# Designing an antibody Fv against a bacterial EthD domain-containing protein

The target is a bacterial EthD domain-containing protein: MVKLIFCLRRKPGMSPQDFRDYWANHHAPLVQKHARALGIQRYVQSYTLPSSGFSRIADARGAPEAFDGVAELWFTSTSDMKERGATEEGRAAGRALLEDEARFIDLARSPLWISEEKEFL

The starting Fv, numbered sequentially along each chain, is: VH: QVQLVESGGGSVQPGRSLRLSCEASGFTFDLYEMHWVRQPPGKGLEWVSSISKGGLVTAYADSVKGRFTISRDNARNSLYLQMNSLRLEDTAFYYCAKDYSDDPDLIDALGYWGQGTLVTVSS VL: QSVLTQPPSASGTPGQRVTISCSGSSSDIDDAEVYWYQQLPGTAPKLLIYRNDERPSGVPDRFSGSRSGTSASLAISGLRSEDEADYYCAAPPGWWRPEEVFGTGTKVTVL

A model of the two together, with the target as the first chain:
Amino acid sequence: MVKLIFCLRRKPGMSPQDFRDYWANHHAPLVQKHARALGIQRYVQSYTLPSSGFSRIADARGAPEAFDGVAELWFTSTSDMKERGATEEGRAAGRALLEDEARFIDLARSPLWISEEKEFL
Amino acid sequence: QVQLVESGGGSVQPGRSLRLSCEASGFTFDLYEMHWVRQPPGKGLEWVSSISKGGLVTAYADSVKGRFTISRDNARNSLYLQMNSLRLEDTAFYYCAKDYSDDPDLIDALGYWGQGTLVTVSS
Amino acid sequence: QSVLTQPPSASGTPGQRVTISCSGSSSDIDDAEVYWYQQLPGTAPKLLIYRNDERPSGVPDRFSGSRSGTSASLAISGLRSEDEADYYCAAPPGWWRPEEVFGTGTKVTVL
Repeated sequence: MVKLIFCLRRKPGMSPQDFRDYWANHHAPLVQKHARALGIQRYVQSYTLPSSGFSRIADARGAPEAFDGVAELWFTSTSDMKERGATEEGRAAGRALLEDEARFIDLARSPLWISEEKEFL
Repeated sequence: QVQLVESGGGSVQPGRSLRLSCEASGFTFDLYEMHWVRQPPGKGLEWVSSISKGGLVTAYADSVKGRFTISRDNARNSLYLQMNSLRLEDTAFYYCAKDYSDDPDLIDALGYWGQGTLVTVSS
Repeated sequence: QSVLTQPPSASGTPGQRVTISCSGSSSDIDDAEVYWYQQLPGTAPKLLIYRNDERPSGVPDRFSGSRSGTSASLAISGLRSEDEADYYCAAPPGWWRPEEVFGTGTKVTVL
């Protein structure tokens, strides 16, 4: 299993509530529609909570500005990701997701990468 | 029947600008991404730029990045290429192109091409 | 920008079989489907083969495509004078790549 991590910043001028509503109610159904074609095994959205009471954790570390949320997508392997993404269905699915992401995500300020996991608990 | 008609080509000096247009008909334009491909006279094909169906995502060949801007007007079924800071190596036939598939949920190969419009950059 | 390598020319006599190779780096075509275009003199490219080996409607079955690893081939069997053209392979953009990659082109001459 490999995991794609996508740390999201909302588009300028979009409220945090409008961002979460779009992500959960419009984008997530599109991810679900295309999950089989792209080989997505699991999809999780993590919403950044309002920082009252907890901002001190980040402050103590000198942490940079938090993201508005984090998407996590699991795939069987990097080879399966490449193979499925190279199909006509996979290409179309990836384009549809990217176009929809451009509607609510500040893509230039939202990093993503592929990772592997090691569980300690 | 899918038709793509390019226009706006011509002769210009280096450093000048041109704007190409492509008028599309015979399909639902806003369901498909669109592409520009160029071909220098007597040479091979080179991908130039692509634009997503909603116009929100663009991509460019390294050779044109920062100088060319792709855009579309879905209400007018039109695709554009703004070419700034033109160079001698930009001399080519410019084609607009659409995917072969009629299904917007599939992406195959570029199957529909216009006739091309010639851009000549010379001093 | 990446490019797919083809021989600059190929030739045959009528009725012969001509094969055109197409190769690239593993980052260019490793998992991508390969497409082929025919370009007659003074015309736009025409799609000849898609998804490595499938033919659009109206393309004669004497045109065939194949793929092995990062190499692909177009074969023209029963060569005819009207097959004299330029031929290009291409790899379409994948989910992870925004750009299309074209081959260098092969001029087929019928002797």

Every structure and outcome here is a computed prediction, and none comes from a binding experiment.

1. What happens when heavy-chain V57L lengthens a CDR-H2 side chain by one carbon? The candidate scores far below the starting design. Valine rests against target L98, but with leucine the complex cannot be modelled reliably. The spot may be too tight for the longer side chain, although there is no dependable structure to confirm this.

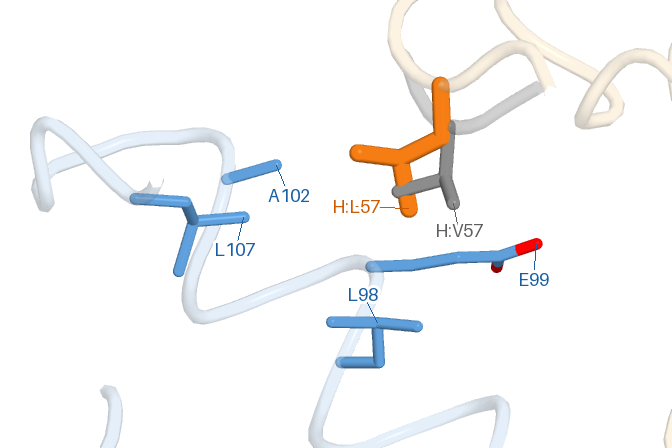
Heavy-chain V57L near target L98, E99 and A102, with the old side chain gray, the new one orange and target residues blue. Only one of the repeated predictions is pictured each time, with dashes for its possible hydrogen bonds; a bond that most other predictions lack is treated as absent in the text.

2. Can leucine stand in for tyrosine in light-chain Y35L? The mutation is expected to hurt badly. This CDR-L1 tyrosine hydrogen-bonds to target R91, which a leucine side chain cannot do. That may explain the drop, but the candidate yields no trustworthy binding arrangement to inspect.

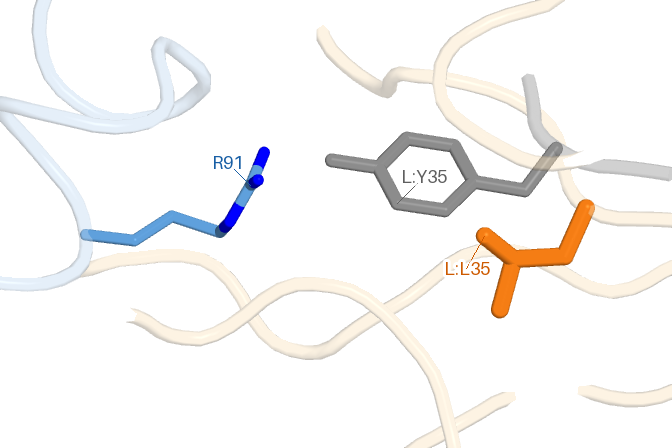
Light-chain Y35L beside target R91.

3. How does light-chain D31Y fare, trading a CDR-L1 charge for a ring? It scores above the starting design and becomes the current lead. Both residues lie against target K82 and E83, while light-chain W95 loses contact with target F75. Tyrosine plausibly covers the same patch more broadly, without placing a negative charge beside target E83.

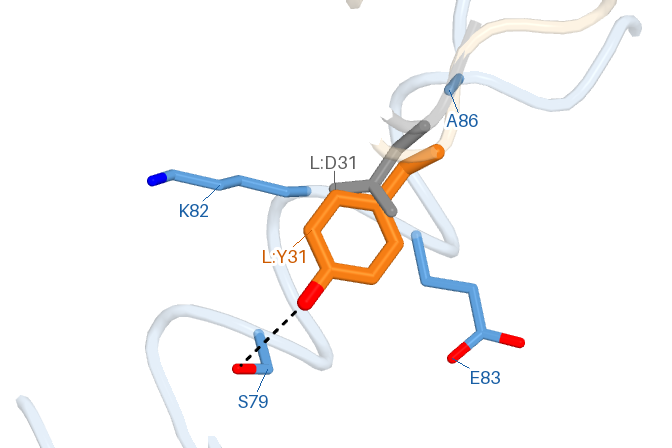
Light-chain D31Y near target S79, K82, E83 and A86.

4. What comes of trimming CDR-H3 with heavy-chain I107A? The result is a much poorer predicted binder than the current lead. Alanine keeps the backbone hydrogen bonds to target E88 and R91 and still touches R91 and A92, but no longer reaches target R95. The backbone bonds from heavy-chain L56 to target E99 and from light-chain W95 to target G85 also disappear. Despite some new packing elsewhere, isoleucine's bulk seems necessary to seat the loops.

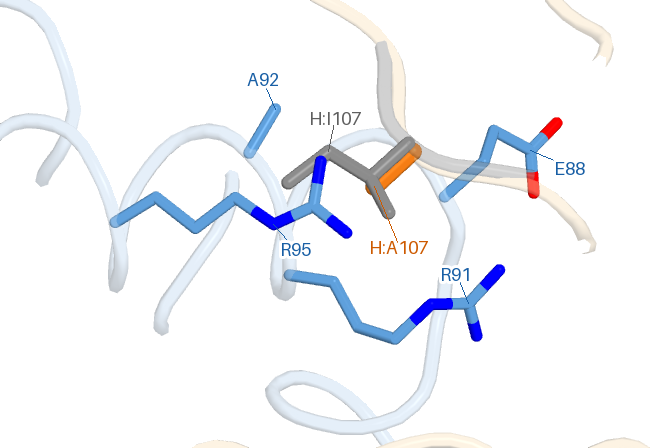
Heavy-chain I107A among target E88, R91, A92 and R95.

5. Does light-chain Y31L, with a nonaromatic hydrophobic side chain, change the picture? It scores far below the current lead. Tyrosine leans on target K82 and E83, whereas leucine finds no consistent partner. Heavy-chain G55 and L56 also lose their backbone bonds to target E99. Hydrophobicity alone is apparently a poor match for this charged patch.

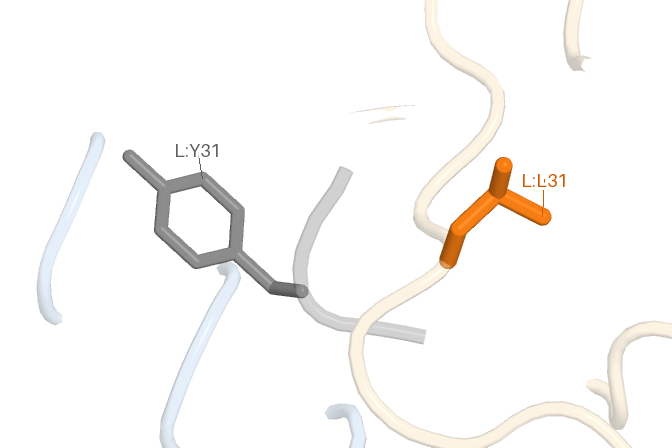
Light-chain Y31L, with the old binder laid onto the new pose and no target residue near enough to draw.

6. What if heavy-chain D108G removes a CDR-H3 side chain altogether? This is expected to help, and it joins light-chain D31Y in the current lead. Aspartate sits near the like charge of target E88, whereas glycine hydrogen-bonds through its backbone to target R91. Heavy-chain Y100 now touches and hydrogen-bonds to target E88, and light-chain Y35 switches its bond from target R91 to E88. Removing the acid probably relieves repulsion and lets the tyrosines approach.

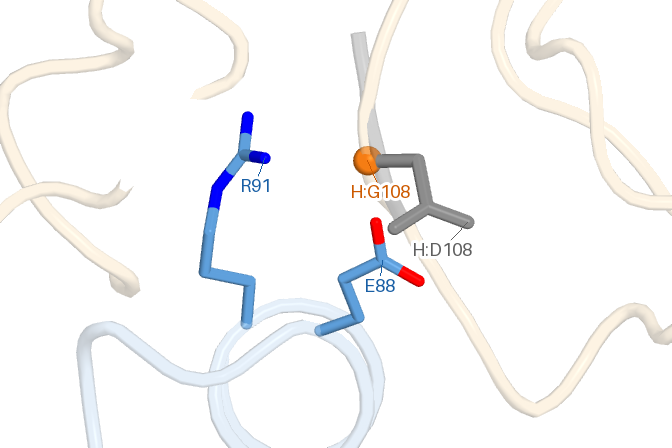
Heavy-chain D108G beside target E88 and R91.

7. With glycine now next door, how does heavy-chain I107A behave? It again scores far below the current lead. Alanine retains its own backbone bonds but gives up the contact with target R95, and heavy-chain L56 again loses its bond to target E99. The salt bridge from light-chain E100 to target R91 goes too. A similar loss in two backgrounds strengthens the case that the isoleucine side chain matters.

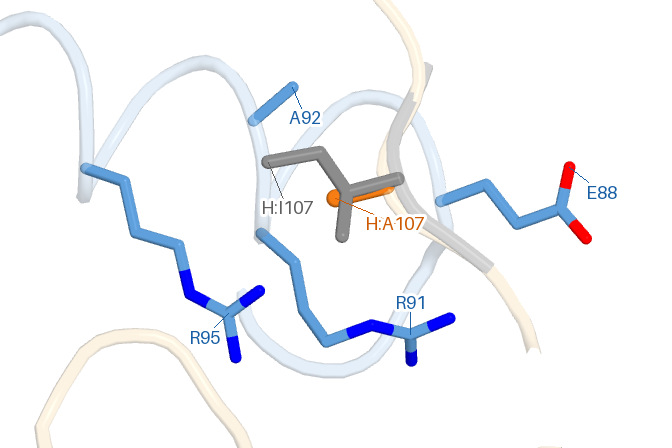
Heavy-chain I107A with target E88, R91, A92 and R95.

8. What does a small polar side chain do in CDR-L3, as in light-chain G94S? It makes a poorer predicted binder. Glycine only grazes target R91 and R95, while serine settles against target A86. Target R91 changes partners, losing light-chain E100 and gaining light-chain E33 and Y35. That rearrangement may be costly, but the contacts give no clear explanation.

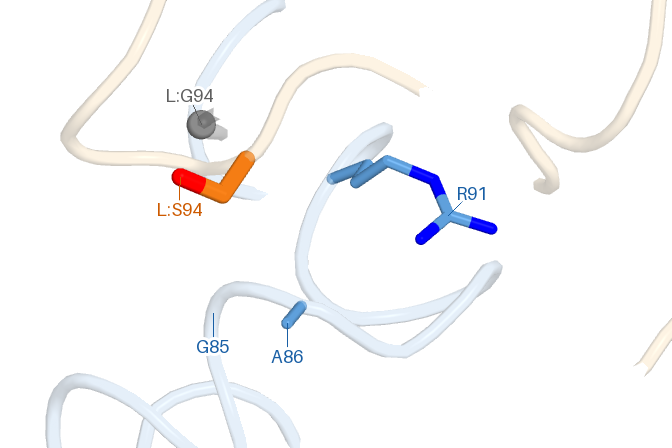
Light-chain G94S near target G85, A86 and R91.

9. How does a positive charge near target E99 play out in heavy-chain S52K? The mutation is expected to hurt severely. This CDR-H2 serine touches and hydrogen-bonds to target E99, and with lysine the binder's placement becomes uncertain. Opposite charges attract, but lysine is probably too long for a site where serine already reaches its partner.

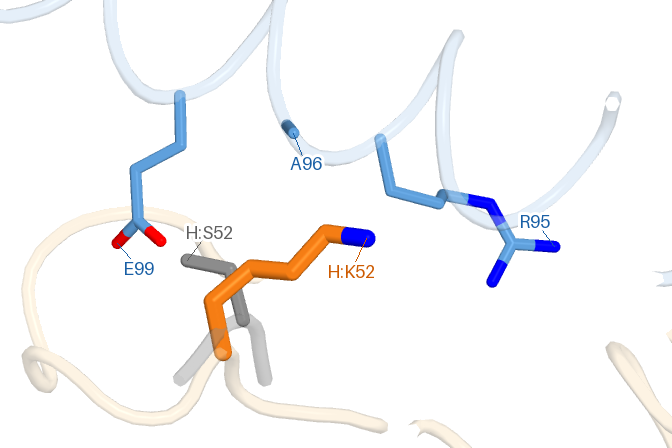
Heavy-chain S52K laid onto the earlier design's pose, near target R95, A96 and E99.

10. Does moving a side-chain branch matter in heavy-chain L56I? The candidate scores below the current lead. Isoleucine keeps leucine's packing against target E99 and R103 and adds A102, but heavy-chain positions 55 and 56 both lose their backbone bonds to target E99. Branching closer to the backbone may distort this CDR-H2 turn, at a cost the extra packing does not repay.

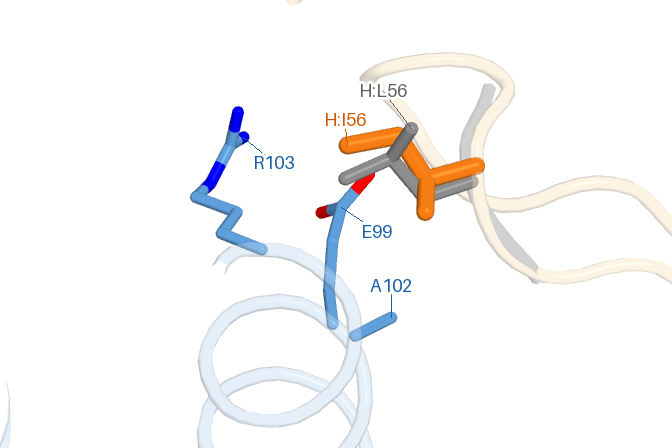
Heavy-chain L56I against target E99, A102 and R103.

11. What follows when heavy-chain G108N introduces a neutral amide? The candidate is a far poorer predicted binder. Asparagine hydrogen-bonds to target E88, but glycine's backbone bond to target R91 is gone, and both heavy-chain Y100 and light-chain Y35 lose their bonds to target E88. Since asparagine is uncharged, space seems to matter here as well as charge.

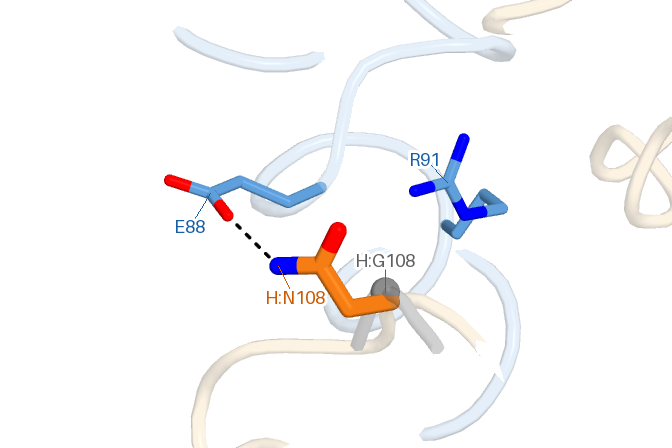
Heavy-chain G108N beside target E88 and R91.

12. What is the effect of glycine in CDR-L1, through light-chain Y31G? It is expected to hurt. Tyrosine's packing against target K82 and E83 dwindles to glancing contact with those residues and target A86, which suggests that the ring supplies useful surface. Leucine's larger penalty, however, argues that size is only part of the story.

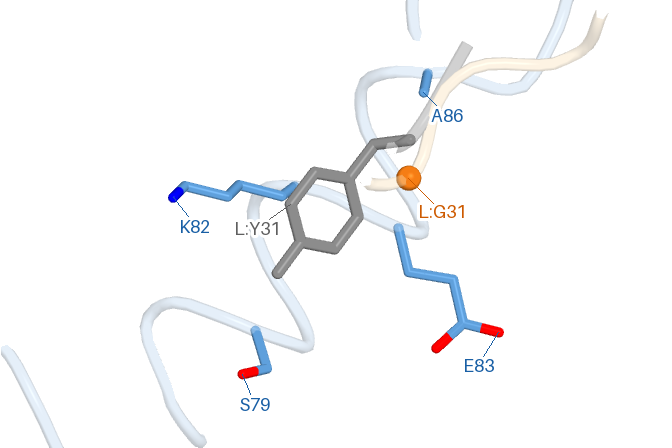
Light-chain Y31G near target S79, K82, E83 and A86.

13. Now that CDR-H3 has changed, how does the reversion light-chain Y31D compare? It scores below the current lead. Aspartate still touches target K82 and E83, while target R91 exchanges light-chain E100 for light-chain E33 and Y35. Tyrosine thus beats aspartate in both backgrounds, presumably through a better fit to the same partners.

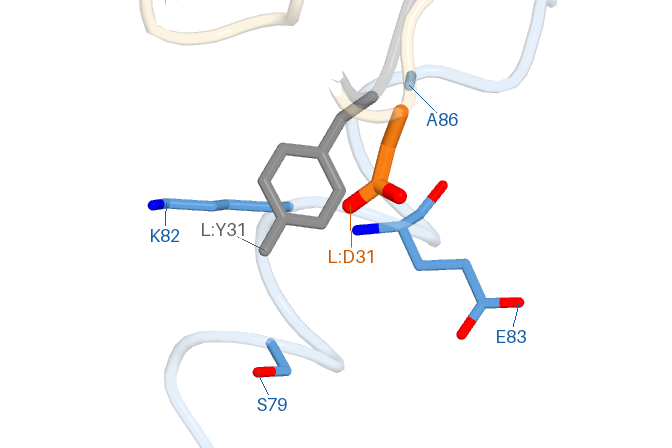
Light-chain Y31D with target S79, K82, E83 and A86.

14. Where does light-chain E33Y leave the design? It gives a better predicted binder and is carried forward in the current lead. This CDR-L1 glutamate hydrogen-bonds to the backbone of target E88, whereas tyrosine lies against target T87 and E88. The gain plausibly comes from added packing and from having less negative charge near target E88.

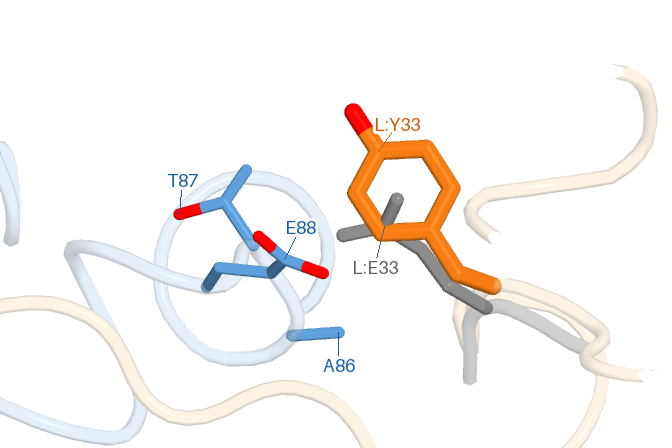
Light-chain E33Y beside target A86, T87 and E88.

15. What about offering target E88 an opposite charge with heavy-chain G108R? The mutation is expected to hurt. Arginine keeps the backbone bond to target R91, and it both touches target E88 and forms a salt bridge with it. However, heavy-chain Y100 loses its hold on that glutamate, and light-chain Y35 shifts back to target R91. As with asparagine, the new interaction seems to be worth less than those it displaces.

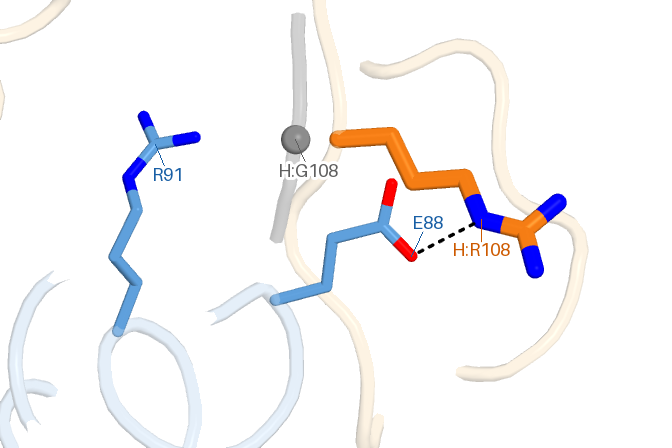
Heavy-chain G108R beside target E88 and R91.

16. How does a ring fare in CDR-H3 with heavy-chain L106Y? The candidate scores far below the current lead. Leucine nestles against target E88 and E89, but tyrosine leaves the prediction without a dependable complex. The ring may be too bulky, though there are no reliable contacts to show it.

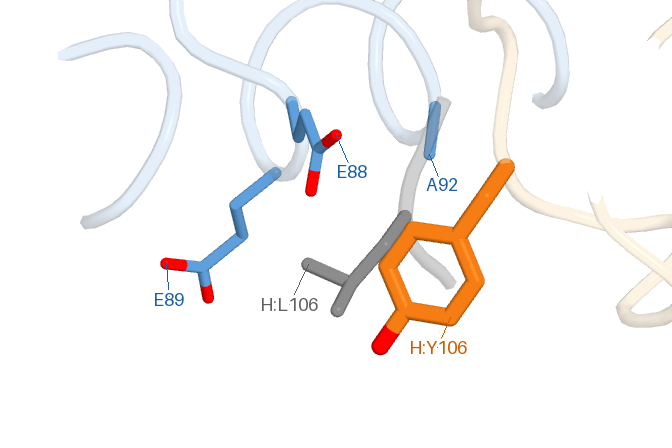
Heavy-chain L106Y near target E88, E89 and A92.

The best design overall is candidate 14, which combines light-chain D31Y and E33Y with heavy-chain D108G. It is a far better predicted binder than the starting design, and its interface is modelled with confidence.

Its sequence is: VH: QVQLVESGGGSVQPGRSLRLSCEASGFTFDLYEMHWVRQPPGKGLEWVSSISKGGLVTAYADSVKGRFTISRDNARNSLYLQMNSLRLEDTAFYYCAKDYSDDPDLIGALGYWGQGTLVTVSS VL: QSVLTQPPSASGTPGQRVTISCSGSSSDIDYAYVYWYQQLPGTAPKLLIYRNDERPSGVPDRFSGSRSGTSASLAISGLRSEDEADYYCAAPPGWWRPEEVFGTGTKVTVL

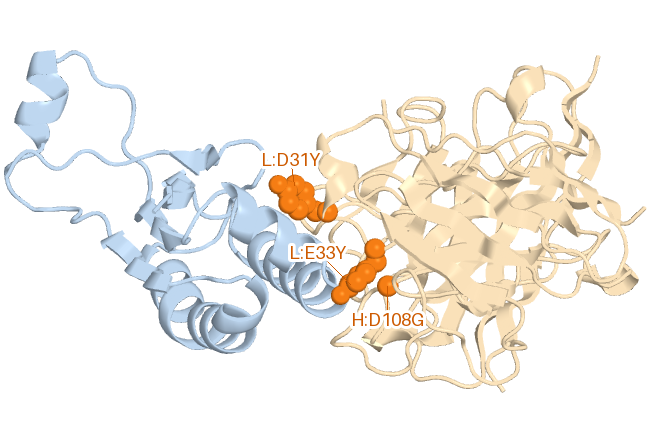
The whole final complex, with the target pale blue, the binder pale orange and the side chains that differ from the start as orange spheres.

Against this target, the predictions favor surrounding target E88 with tyrosines and keeping acids away from it. Heavy-chain Y100 and light-chain Y35 provide hydrogen bonds, light-chain Y33 adds packing, and light-chain R51 forms a salt bridge. Glycine is the preferred residue among those tried at heavy-chain 108, apparently because it leaves room for this network. Next to it, the predictions favor the aliphatic heavy-chain L106 against target E88 and E89, and heavy-chain I107 across target R91, A92 and R95.

Around target E99, they favor the original CDR-H2: a small hydrogen-bonding serine at heavy-chain 52, backbone bonds from heavy-chain G54, G55 and L56, and a compact valine at heavy-chain 57. Over target K82 and E83, they prefer tyrosine at light-chain 31 to aspartate, glycine or leucine, and in CDR-L3 they prefer glycine to serine at light-chain 94. Light-chain W95 against target L38, G85 and G94, and the salt bridge from heavy-chain E33 to target R95, also belong to the modelled interface, although no candidate tests them. The predictions argue against shrinking heavy-chain I107, enlarging heavy-chain S52, V57 or L106, swapping light-chain Y35 for leucine, or gaining a contact at the expense of the hydrogen-bond networks around the side chains of target E88 and E99.